The target was the bacterial methylated-DNA--[protein]-cysteine S-methyltransferase.

Target sequence: MAAGFALFDTAIGRCGIGWSADGVVNAVRLPEESDEQTGAFIAHGAAESVPPETIQRVIDAVVALTDGTNLQDDLTWVVLDMNGLTDFQRAVYEVARRIPPGHTRTYGEVAHEIGLPGSARAVGRALGENPFPPVVPCHRVTAANGRTGGFSATGGVQTKMRLLAIEQAVLGLW

Starting minibinder: RILVSIKEVIARLKKVFGVDEVDVEAFPDELFFIFEHDGQTRVVIFNYTGDPNDPDTEVDVSGFR

In silico complex, binder last:
């Protein structure tokens, strides 16, 4: 198959996904200000095309996660092209991928888990550079105390908070 | 429709989750209520109309019955 990209609709807006000729996911983008902007982030010289079946399964899983209809799928089965990432980025993203939907860790907790306590700021930078939201769920890593300024954001702080709220949906408050 | 004030939403979240602090972030049509509960960051979103800085501004909580 050829490398490609596609845009797809979700409950949080129009997302993008890119894949290599091997059918491995090499980019995912959360909604930007426009479809053109989202496409620009993921194209990397590839043509927009119909997703192959393996990529369509990833799209369907992201759609189900973002609309809250399948919060049991943590997307850890998705194969990601991590070429070009540093060892530090890989370590951070692997810890982040183990956080289930609706749960969070702080940047400091991630730093501790990768064996580098004191690296919380660098963890935040690595998550801000995340090429694969929400498959690598950077929206599940937050500052201590839950402050809004503590979300790292590909696609903006509002979108990250919305994803977390969808995963945590609460009934019976009134 | 169930409409309550911003201050009532904050009080209700504090009571239901047993938390002391709830932060509010306003966007054009939505209020985000953020707090820490059981070591987790939690976010709840409601629609509103009016001045988000007025604690008596009404918030639509109908979907959370």
């Amino acid at each position: 198959m050829a490398a490609g990209f596609a845009l797809f609709d979700t409950a949080i807006g129009r997302c993008g996904i890119g894949w290599s000729a091997d059918g491995v996911v090499n980019a995912v983008r959360l909604p930007e200000e426009s479809d053109e902007q989202t496409g620009a982030f993921i194209a990397h010289g590839a043509a927009e095309s119909v997703p192959p079946e393996t990529i369509q399964r990833v799209i369907d899983a992201v759609v189900a996660l973002t609309d809250g209809t399948n919060l049991q799928d943590d997307l850890t089965w998705v194969v990601l092209d991590m070429n070009g990432l540093t060892d530090f980025q890989r370590a951070v993203y692997e810890v982040a991928r183990r956080i289930p939907p609706g749960h969070t860790r702080t940047y400091g907790e991630v730093a501790h888990e990768i064996g580098l306590p004191g690296s919380a700021r660098a963890v935040g930078r690595a998550l801000g550079e995340n090429p694969f939201p929400p498959v690598v769920p950077c929206h599940r890593v937050t500052a201590a105390n839950g402050r809004t300024g503590g979300f790292s954001a590909t696609g903006g702080v509002q979108t990250k908070m919305r994803l977390l709220a969808i995963e945590q949906a609460v009934l019976g408050l009134w | 429709r169930i409409l309550v004030s911003i201050k009532e939403v904050i009080a209700r979240l504090k009571k239901v989750f047993g938390v002391d602090e709830v932060d509010v972030e306003a966007f054009p049509d939505e209020l985000f209520f953020i707090f820490e509960h059981d070591g987790q960051t939690r976010v709840v979103i409601f629609n509103y109309t009016g001045d988000p800085n007025d604690p008596d501004t009404e918030v639509d909580v109908s979907g959370f019955r």

Every structure and outcome described here came from a model's prediction, not from an experiment.

When Arg12→Met/Phe27→Pro/Arg65→Gly was introduced, the model predicted far looser binding than for the starting design, which served as the reference. Binder Arg12 and Arg65 had hydrogen-bonded to the backbone of the target's C-terminal tail, at Leu173 and Gly172 respectively, while Phe27 had rested on target Gln158 and Met161. The mutant could not be placed reliably. Proline may have distorted the second strand, but no single change could be blamed.

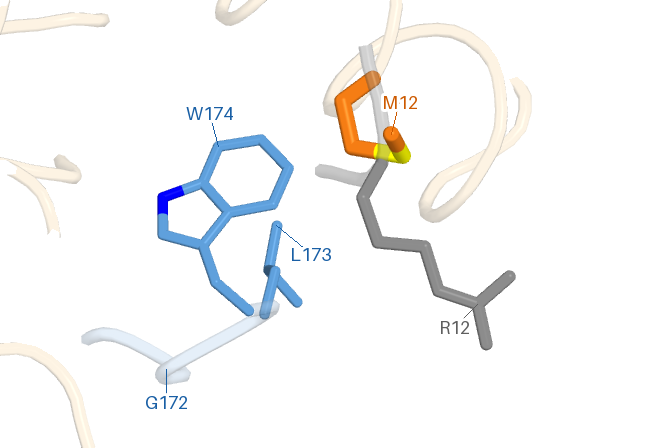
Arg12→Met beside target Gly172, Leu173 and Trp174, with the old side chain gray, the new one orange and the target blue. Dashes in these pictures mark polar contacts in a single prediction; the text follows the consensus of the predictions, so the two can differ.

The Leu13→Thr/Phe27→Glu/Arg42→His mutant was computed to engage the target far less strongly than the reference did. Binder Leu13 had lain against target Leu173, and Arg42 had bonded to the backbone of target Gln168. No dependable complex emerged. Losing the Phe27 ring from target Met161 was again a plausible cause, though not an isolated one.

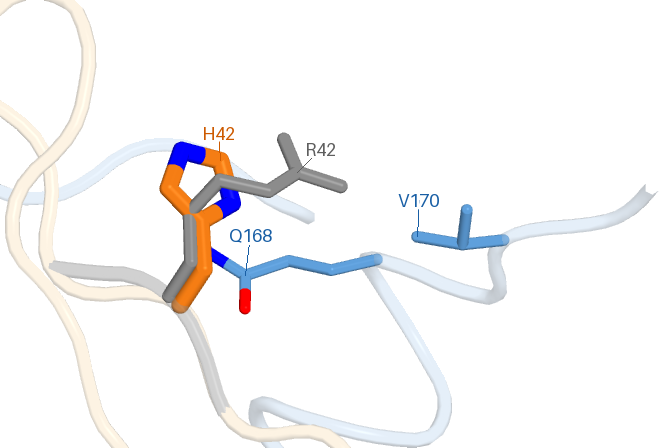
Arg42→His, overlaid on the earlier pose, near target Gln168 and Val170.

For Val22→Ile, predicted binding was on par with that of the reference, and the change was not kept. Neither side chain made a lasting contact from this binder loop, so an extra methylene presumably mattered little. Binder Glu36 settled against target Asn145 without evident benefit.

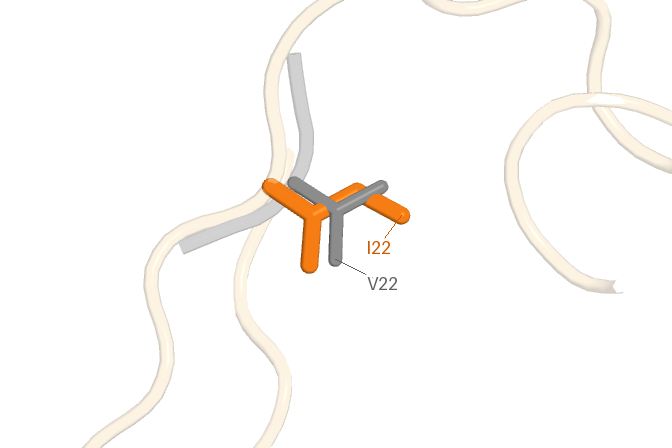
Val22→Ile, with no target residue near enough to draw.

When Val16→Leu/Glu30→Gln/Ile34→Arg was applied, the modelled association weakened sharply. Binder Val16 had touched target Leu173, Glu30 had formed a salt bridge with target Arg162, and Ile34 had covered target Thr148 and Met161. The mutant had no trustworthy placement. Removing an acid and adding a base probably suited this arginine-bearing surface poorly.

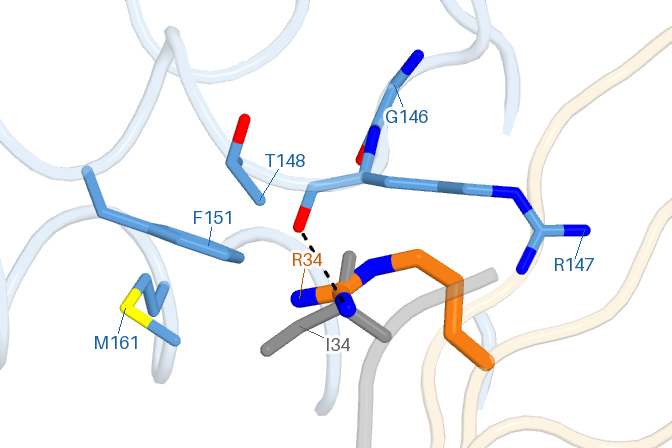
Ile34→Arg among target Arg147, Thr148, Phe151 and Met161.

The takeaway for Glu8→Leu/Gln40→Leu/Gly63→Met was that predicted binding deteriorated. Binder Leu40 still met target His103 but could not make glutamine's hydrogen bond to the backbone of target Thr104, a likely source of the loss. Binder positions 8 and 63 gave up only glancing contacts with the tail. New contacts from binder Phe17 to target Leu173 and from Glu36 to target Asn145 did not compensate.

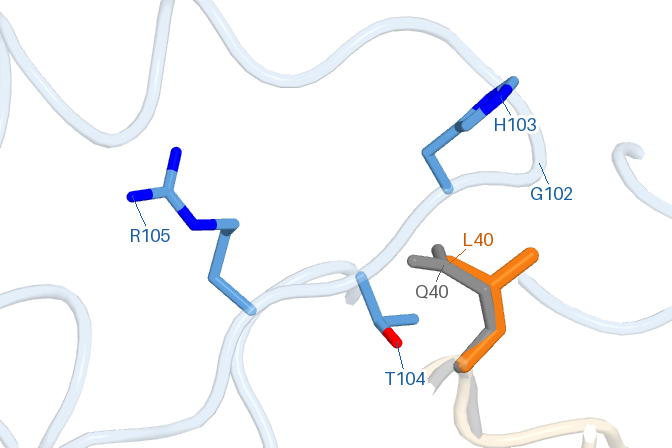
Gln40→Leu beside target Gly102, His103, Thr104 and Arg105.

Where Arg12→Lys/Glu36→Pro/Arg42→Met was made, computed affinity climbed, and this mutant became the reference. On the binder's helix, Lys12 kept the hydrogen bond to target Leu173 and the contact with Trp174, and now also leaned on that leucine. Pro36 nestled against target Asn145 and Gly146, where glutamate had only grazed the asparagine. Met42 stayed on target Gln168 without arginine's hydrogen bond. Elsewhere, binder Val44 reached target Val170, while Leu13 and Thr41 let go of target Leu173 and Leu164, respectively. A closer fit may have explained the gain, but the credit could not be divided.

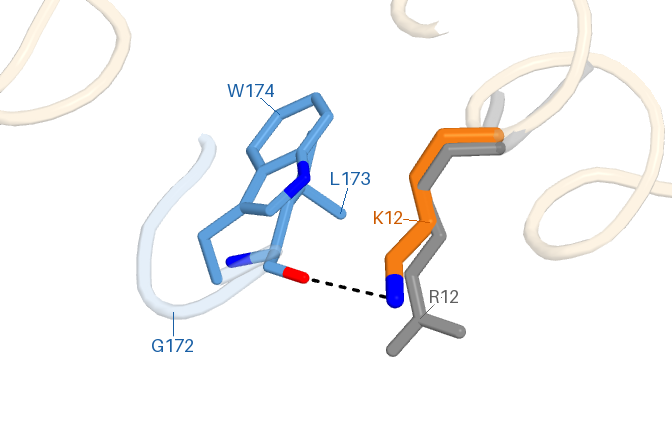
Arg12→Lys beside target Gly172, Leu173 and Trp174.

Introducing Thr41→Ser gave much looser predicted binding than the new reference showed. From the binder's fourth strand, Thr41 had made backbone hydrogen bonds with target Thr104 and Gln168, bonded to Thr142, and fitted against Thr142 and Gly146. Serine retained the hydroxyl, yet the model found no convincing complex. The missing methyl had probably filled a small space and oriented that hydroxyl, and its β-branching may have steadied the strand.

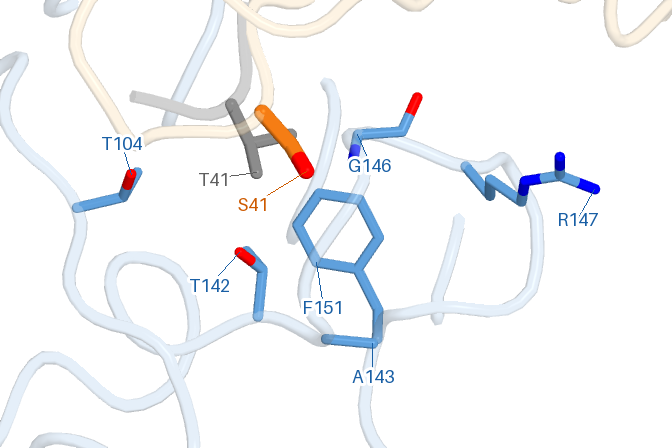
Thr41→Ser, overlaid on the earlier pose, among target Thr104, Thr142, Gly146 and Phe151.

The Glu8→Gly/Val9→Met/Lys12→Arg mutant was predicted to engage the target less strongly than the reference did. None of the changed helix positions held onto the target's tail, and binder Val4 and Val16 lost it too, although Phe17 and Met42 picked up contacts there. Since Arg12 had reached the tail in the starting design, helix-loosening glycine or the longer methionine seemed the likelier cause.

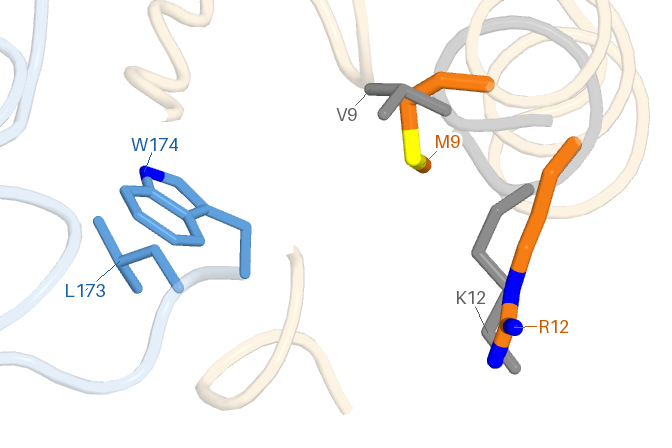
Lys12→Arg and Val9→Met near target Leu173 and Trp174.

In the case of Lys12→Tyr/Phe17→Trp/Phe35→Asn, modelled binding was far weaker than that of the reference. Binder Lys12 had held target Leu173 and Trp174, Phe17 had met target Val170, and Phe35 had only brushed target Gly146. With no reliable structure, one could only suppose that larger rings crowded the tail or that asparagine destabilized the binder's own fold.

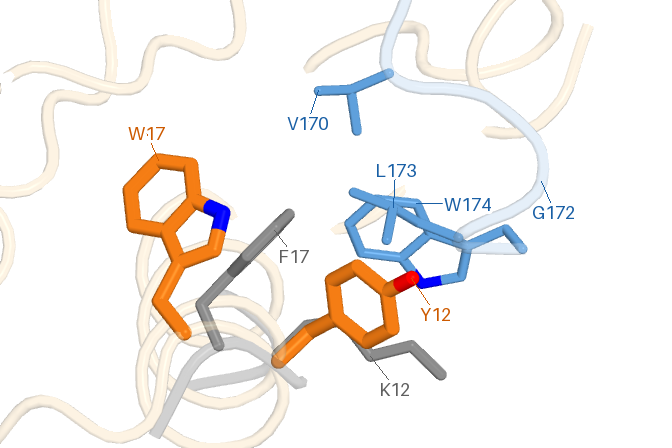
Lys12→Tyr and Phe17→Trp, overlaid on the earlier pose, near target Val170, Leu173 and Trp174.

With Phe64→Tyr applied, the hold on the target was predicted to strengthen, and the change was carried into the reference. In the preceding reference, Phe64 had merely skimmed target Leu171 from the binder's terminal loop. Tyr64 lay on target Val170 and Leu173 and paired its backbone with Gly172, Leu173 and Trp174, recovering bonds seen in the starting design. Binder Phe17 also gained target Leu173, and Asp23 gained target Thr148. Because the recovered bonds were main-chain ones, tyrosine may have helped by settling the loop.

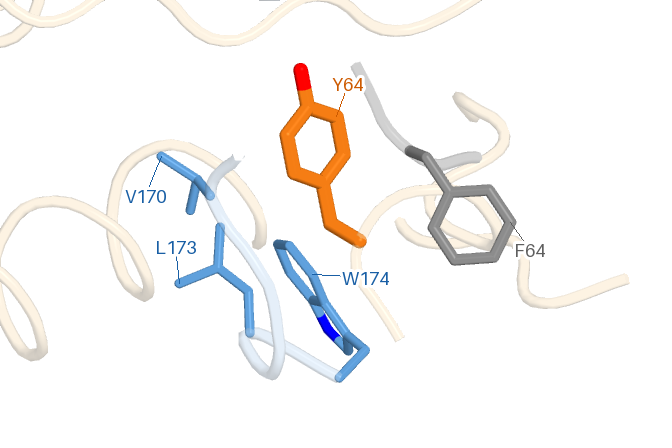
Phe64→Tyr, with the old binder overlaid on the new pose, beside target Val170, Leu173 and Trp174.

For Tyr64→Arg, the upshot was that computed binding held steady, and tyrosine stayed. Binder Arg64 only grazed target Val170 and Leu171, the backbone pairing disappeared, and binder Glu30 lost a hydrogen bond to target Gln158. The contacts did not explain this tolerance. Perhaps the position simply preferred something more polar than phenylalanine.

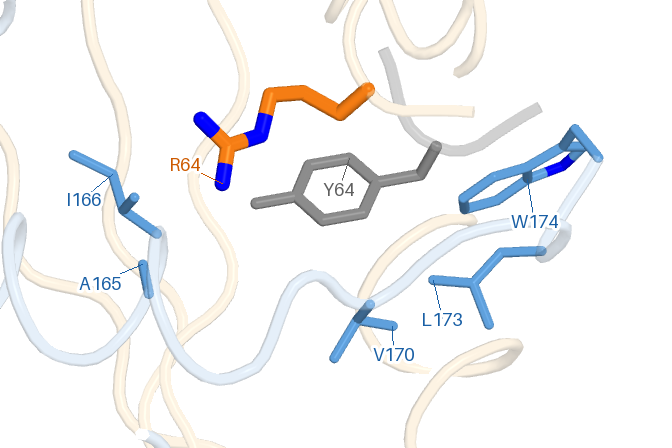
Tyr64→Arg near target Ile166, Val170, Leu173 and Trp174.

Where Ile2→Lys/Glu25→Ile/Val44→Gln was made, predicted affinity fell steeply. Binder Ile2 had sat against target Trp174 and Val44 against target Val170, whereas Glu25 had scarcely reached target Thr148 and Met161. The mutant's position was unresolved, but replacing hydrophobic partners of the tail with polar ones was a reasonable suspect.

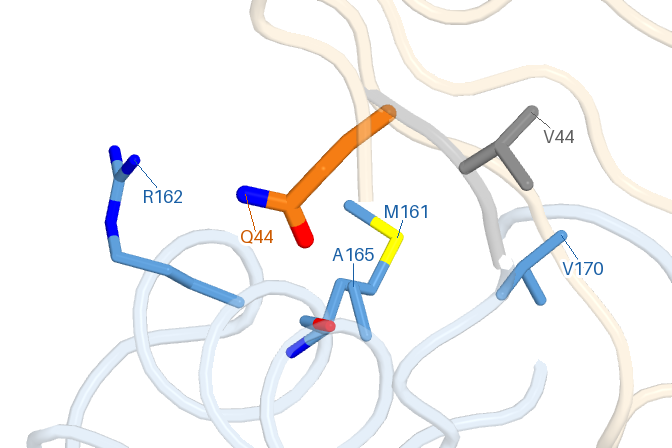
Val44→Gln, overlaid on the earlier pose, near target Met161, Ala165 and Val170.

On introducing Ile2→Lys/Val44→Gln/Arg65→Gln, the model gave far looser binding and no credible complex. Binder Arg65 had bonded to target Gly172 through its backbone, which glutamine could in principle also do. That pointed toward the changes shared with the previous mutant, without distinguishing between them.

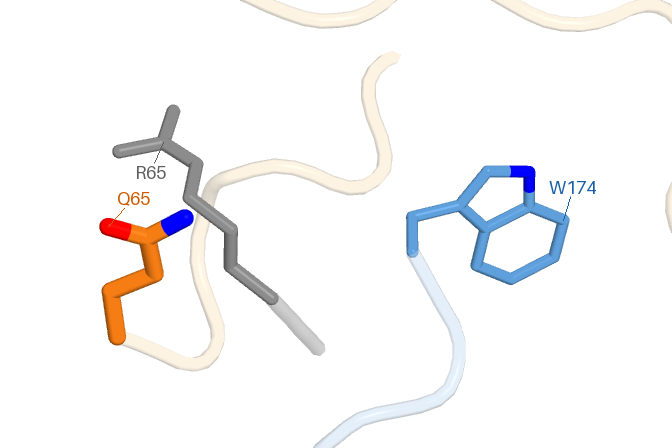
Arg65→Gln, overlaid on the earlier pose, beside target Trp174.

The Lys12→Glu mutant was expected to engage the target much less strongly than the reference did. Binder Lys12 had donated a hydrogen bond to the backbone of target Leu173 and lain along Leu173 and Trp174. The mutant found no settled arrangement. Glutamate could not donate that bond, and its charge may have been repelled by the carbonyls and carboxylate at the end of the target chain.

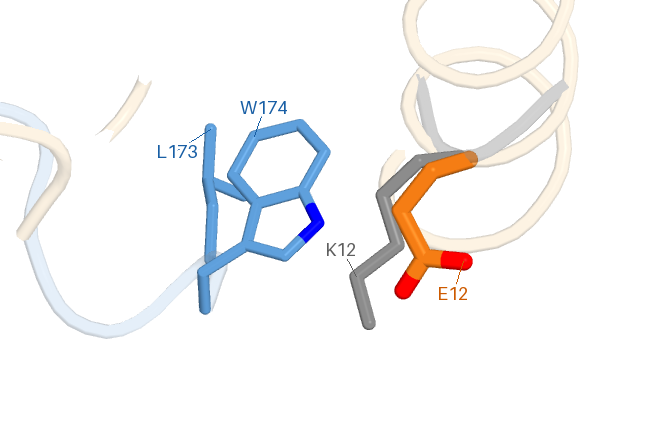
Lys12→Glu, overlaid on the earlier pose, beside target Leu173 and Trp174.

When Gln40→Tyr was assessed, its computed binding was far weaker than that of the reference. Binder Gln40 had rested on target His103 and bonded to the Thr104 backbone, and tyrosine yielded no dependable placement. Together with the earlier leucine mutant, this suggested that the site needed a slim, flexible amide to reach the main chain.

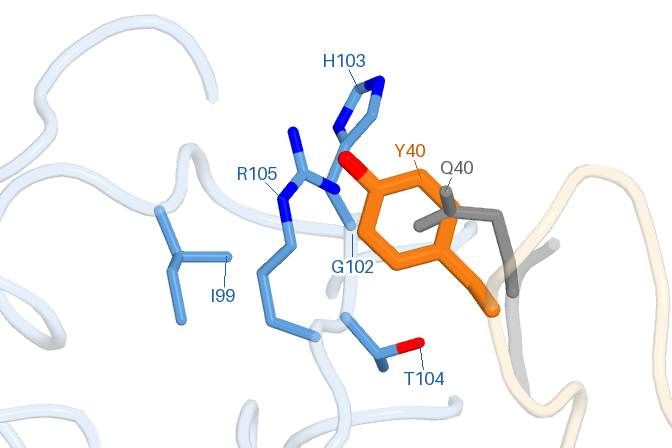
Gln40→Tyr, overlaid on the earlier pose, near target Ile99, His103, Thr104 and Arg105.

The result for Val61→Phe was that predicted binding deteriorated badly. Binder Phe61 still touched target Trp174, as valine had, and Leu13 joined it. However, nearby binder Tyr64 left target Val170 for Ile166 and lost its backbone bonds to Gly172 and Leu173. The larger ring apparently pushed the binder's loop and the target's tail out of register, although Tyr64→Arg had shed those bonds harmlessly, so crowding may have mattered more.

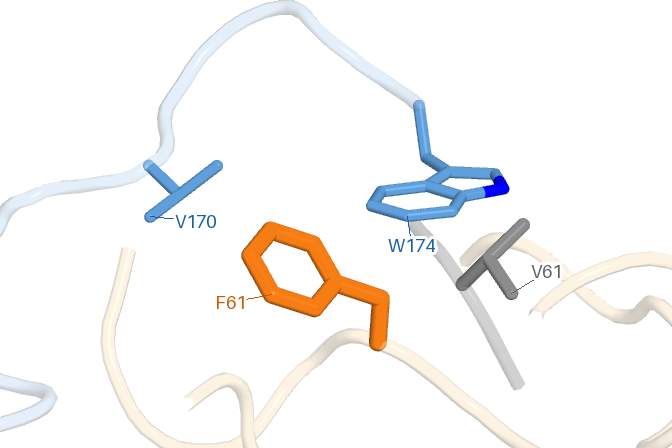
Val61→Phe beside target Val170 and Trp174.

Where Pro36→Asp was made, modelled affinity was preserved, and proline remained. In this reference, binder Pro36 only brushed target Asn145 and Gly146, and aspartate did the same, while binder Thr41 regained target Leu164. Position 36 seemed peripheral, which cast doubt on any special role for proline in the earlier gain.

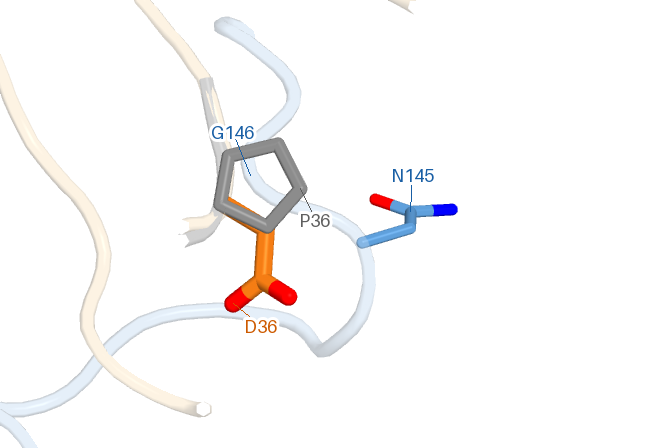
Pro36→Asp beside target Asn145 and Gly146.

Introducing Ile34→Ser/Phe35→Ser/Thr41→Ser produced far looser predicted binding. Binder Ile34 had spanned target Arg147, Thr148 and Met161, Phe35 had lain at the edge of target Gly146, and Thr41 had been tied to target Thr104, Thr142 and Gln168. No reliable complex remained. Thr41→Ser had been severely damaging alone, so the cost of the other serines could not be judged.

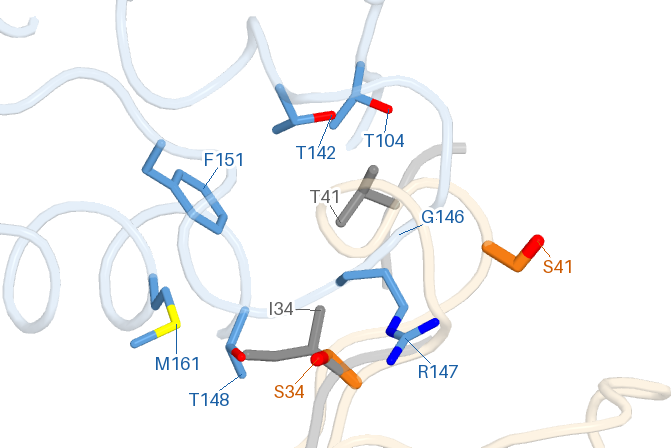
Thr41→Ser and Ile34→Ser, overlaid on the earlier pose, among target Thr104, Thr142, Arg147, Thr148 and Met161.

The best design overall carried Arg12→Lys/Glu36→Pro/Arg42→Met/Phe64→Tyr and was predicted to bind far better than the start, with a confidently modelled interface.

Final sequence: RILVSIKEVIAKLKKVFGVDEVDVEAFPDELFFIFPHDGQTMVVIFNYTGDPNDPDTEVDVSGYR

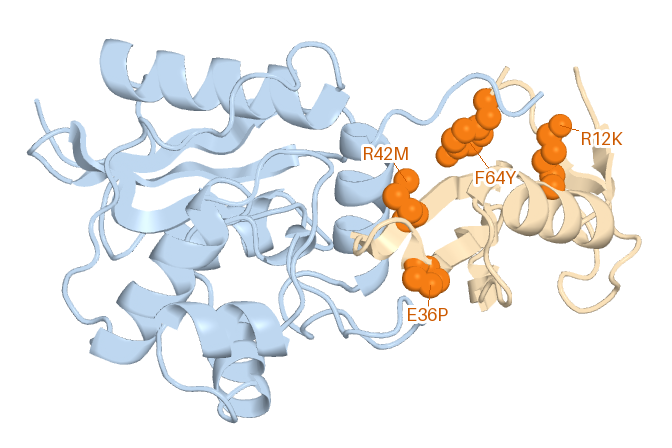
The whole final complex, with the target pale blue, the binder pale orange and the side chains that differ from the start as orange spheres.

The predictions favored a binder whose fourth strand was precisely hydrogen-bonded to the target, with Gln40 reaching target Thr104 and Thr41 fitted against target Thr142. Beside them, hydrophobic binder residues Phe27, Phe32, Ile34, Val43 and Ile45 covered the target helix around Met161, while Glu21 and Asp23 paired with target Arg147 and Glu30 with target Arg162. Support for those hydrophobic and acidic positions came only from modelled contacts and combined changes.

At the target's tail, from Val170 to Trp174, the predictions favored a positively charged hydrogen-bond donor at binder position 12 and compact hydrophobic side chains at 2, 44 and 61. Position 64 did about equally well with tyrosine or arginine, and positions 22 and 36 tolerated the alternatives tried. The clearest things to avoid were serine at 41, an acid at 12 and an aromatic ring at 40 or 61, followed, less certainly, by polar replacements at 2, 34 and 44.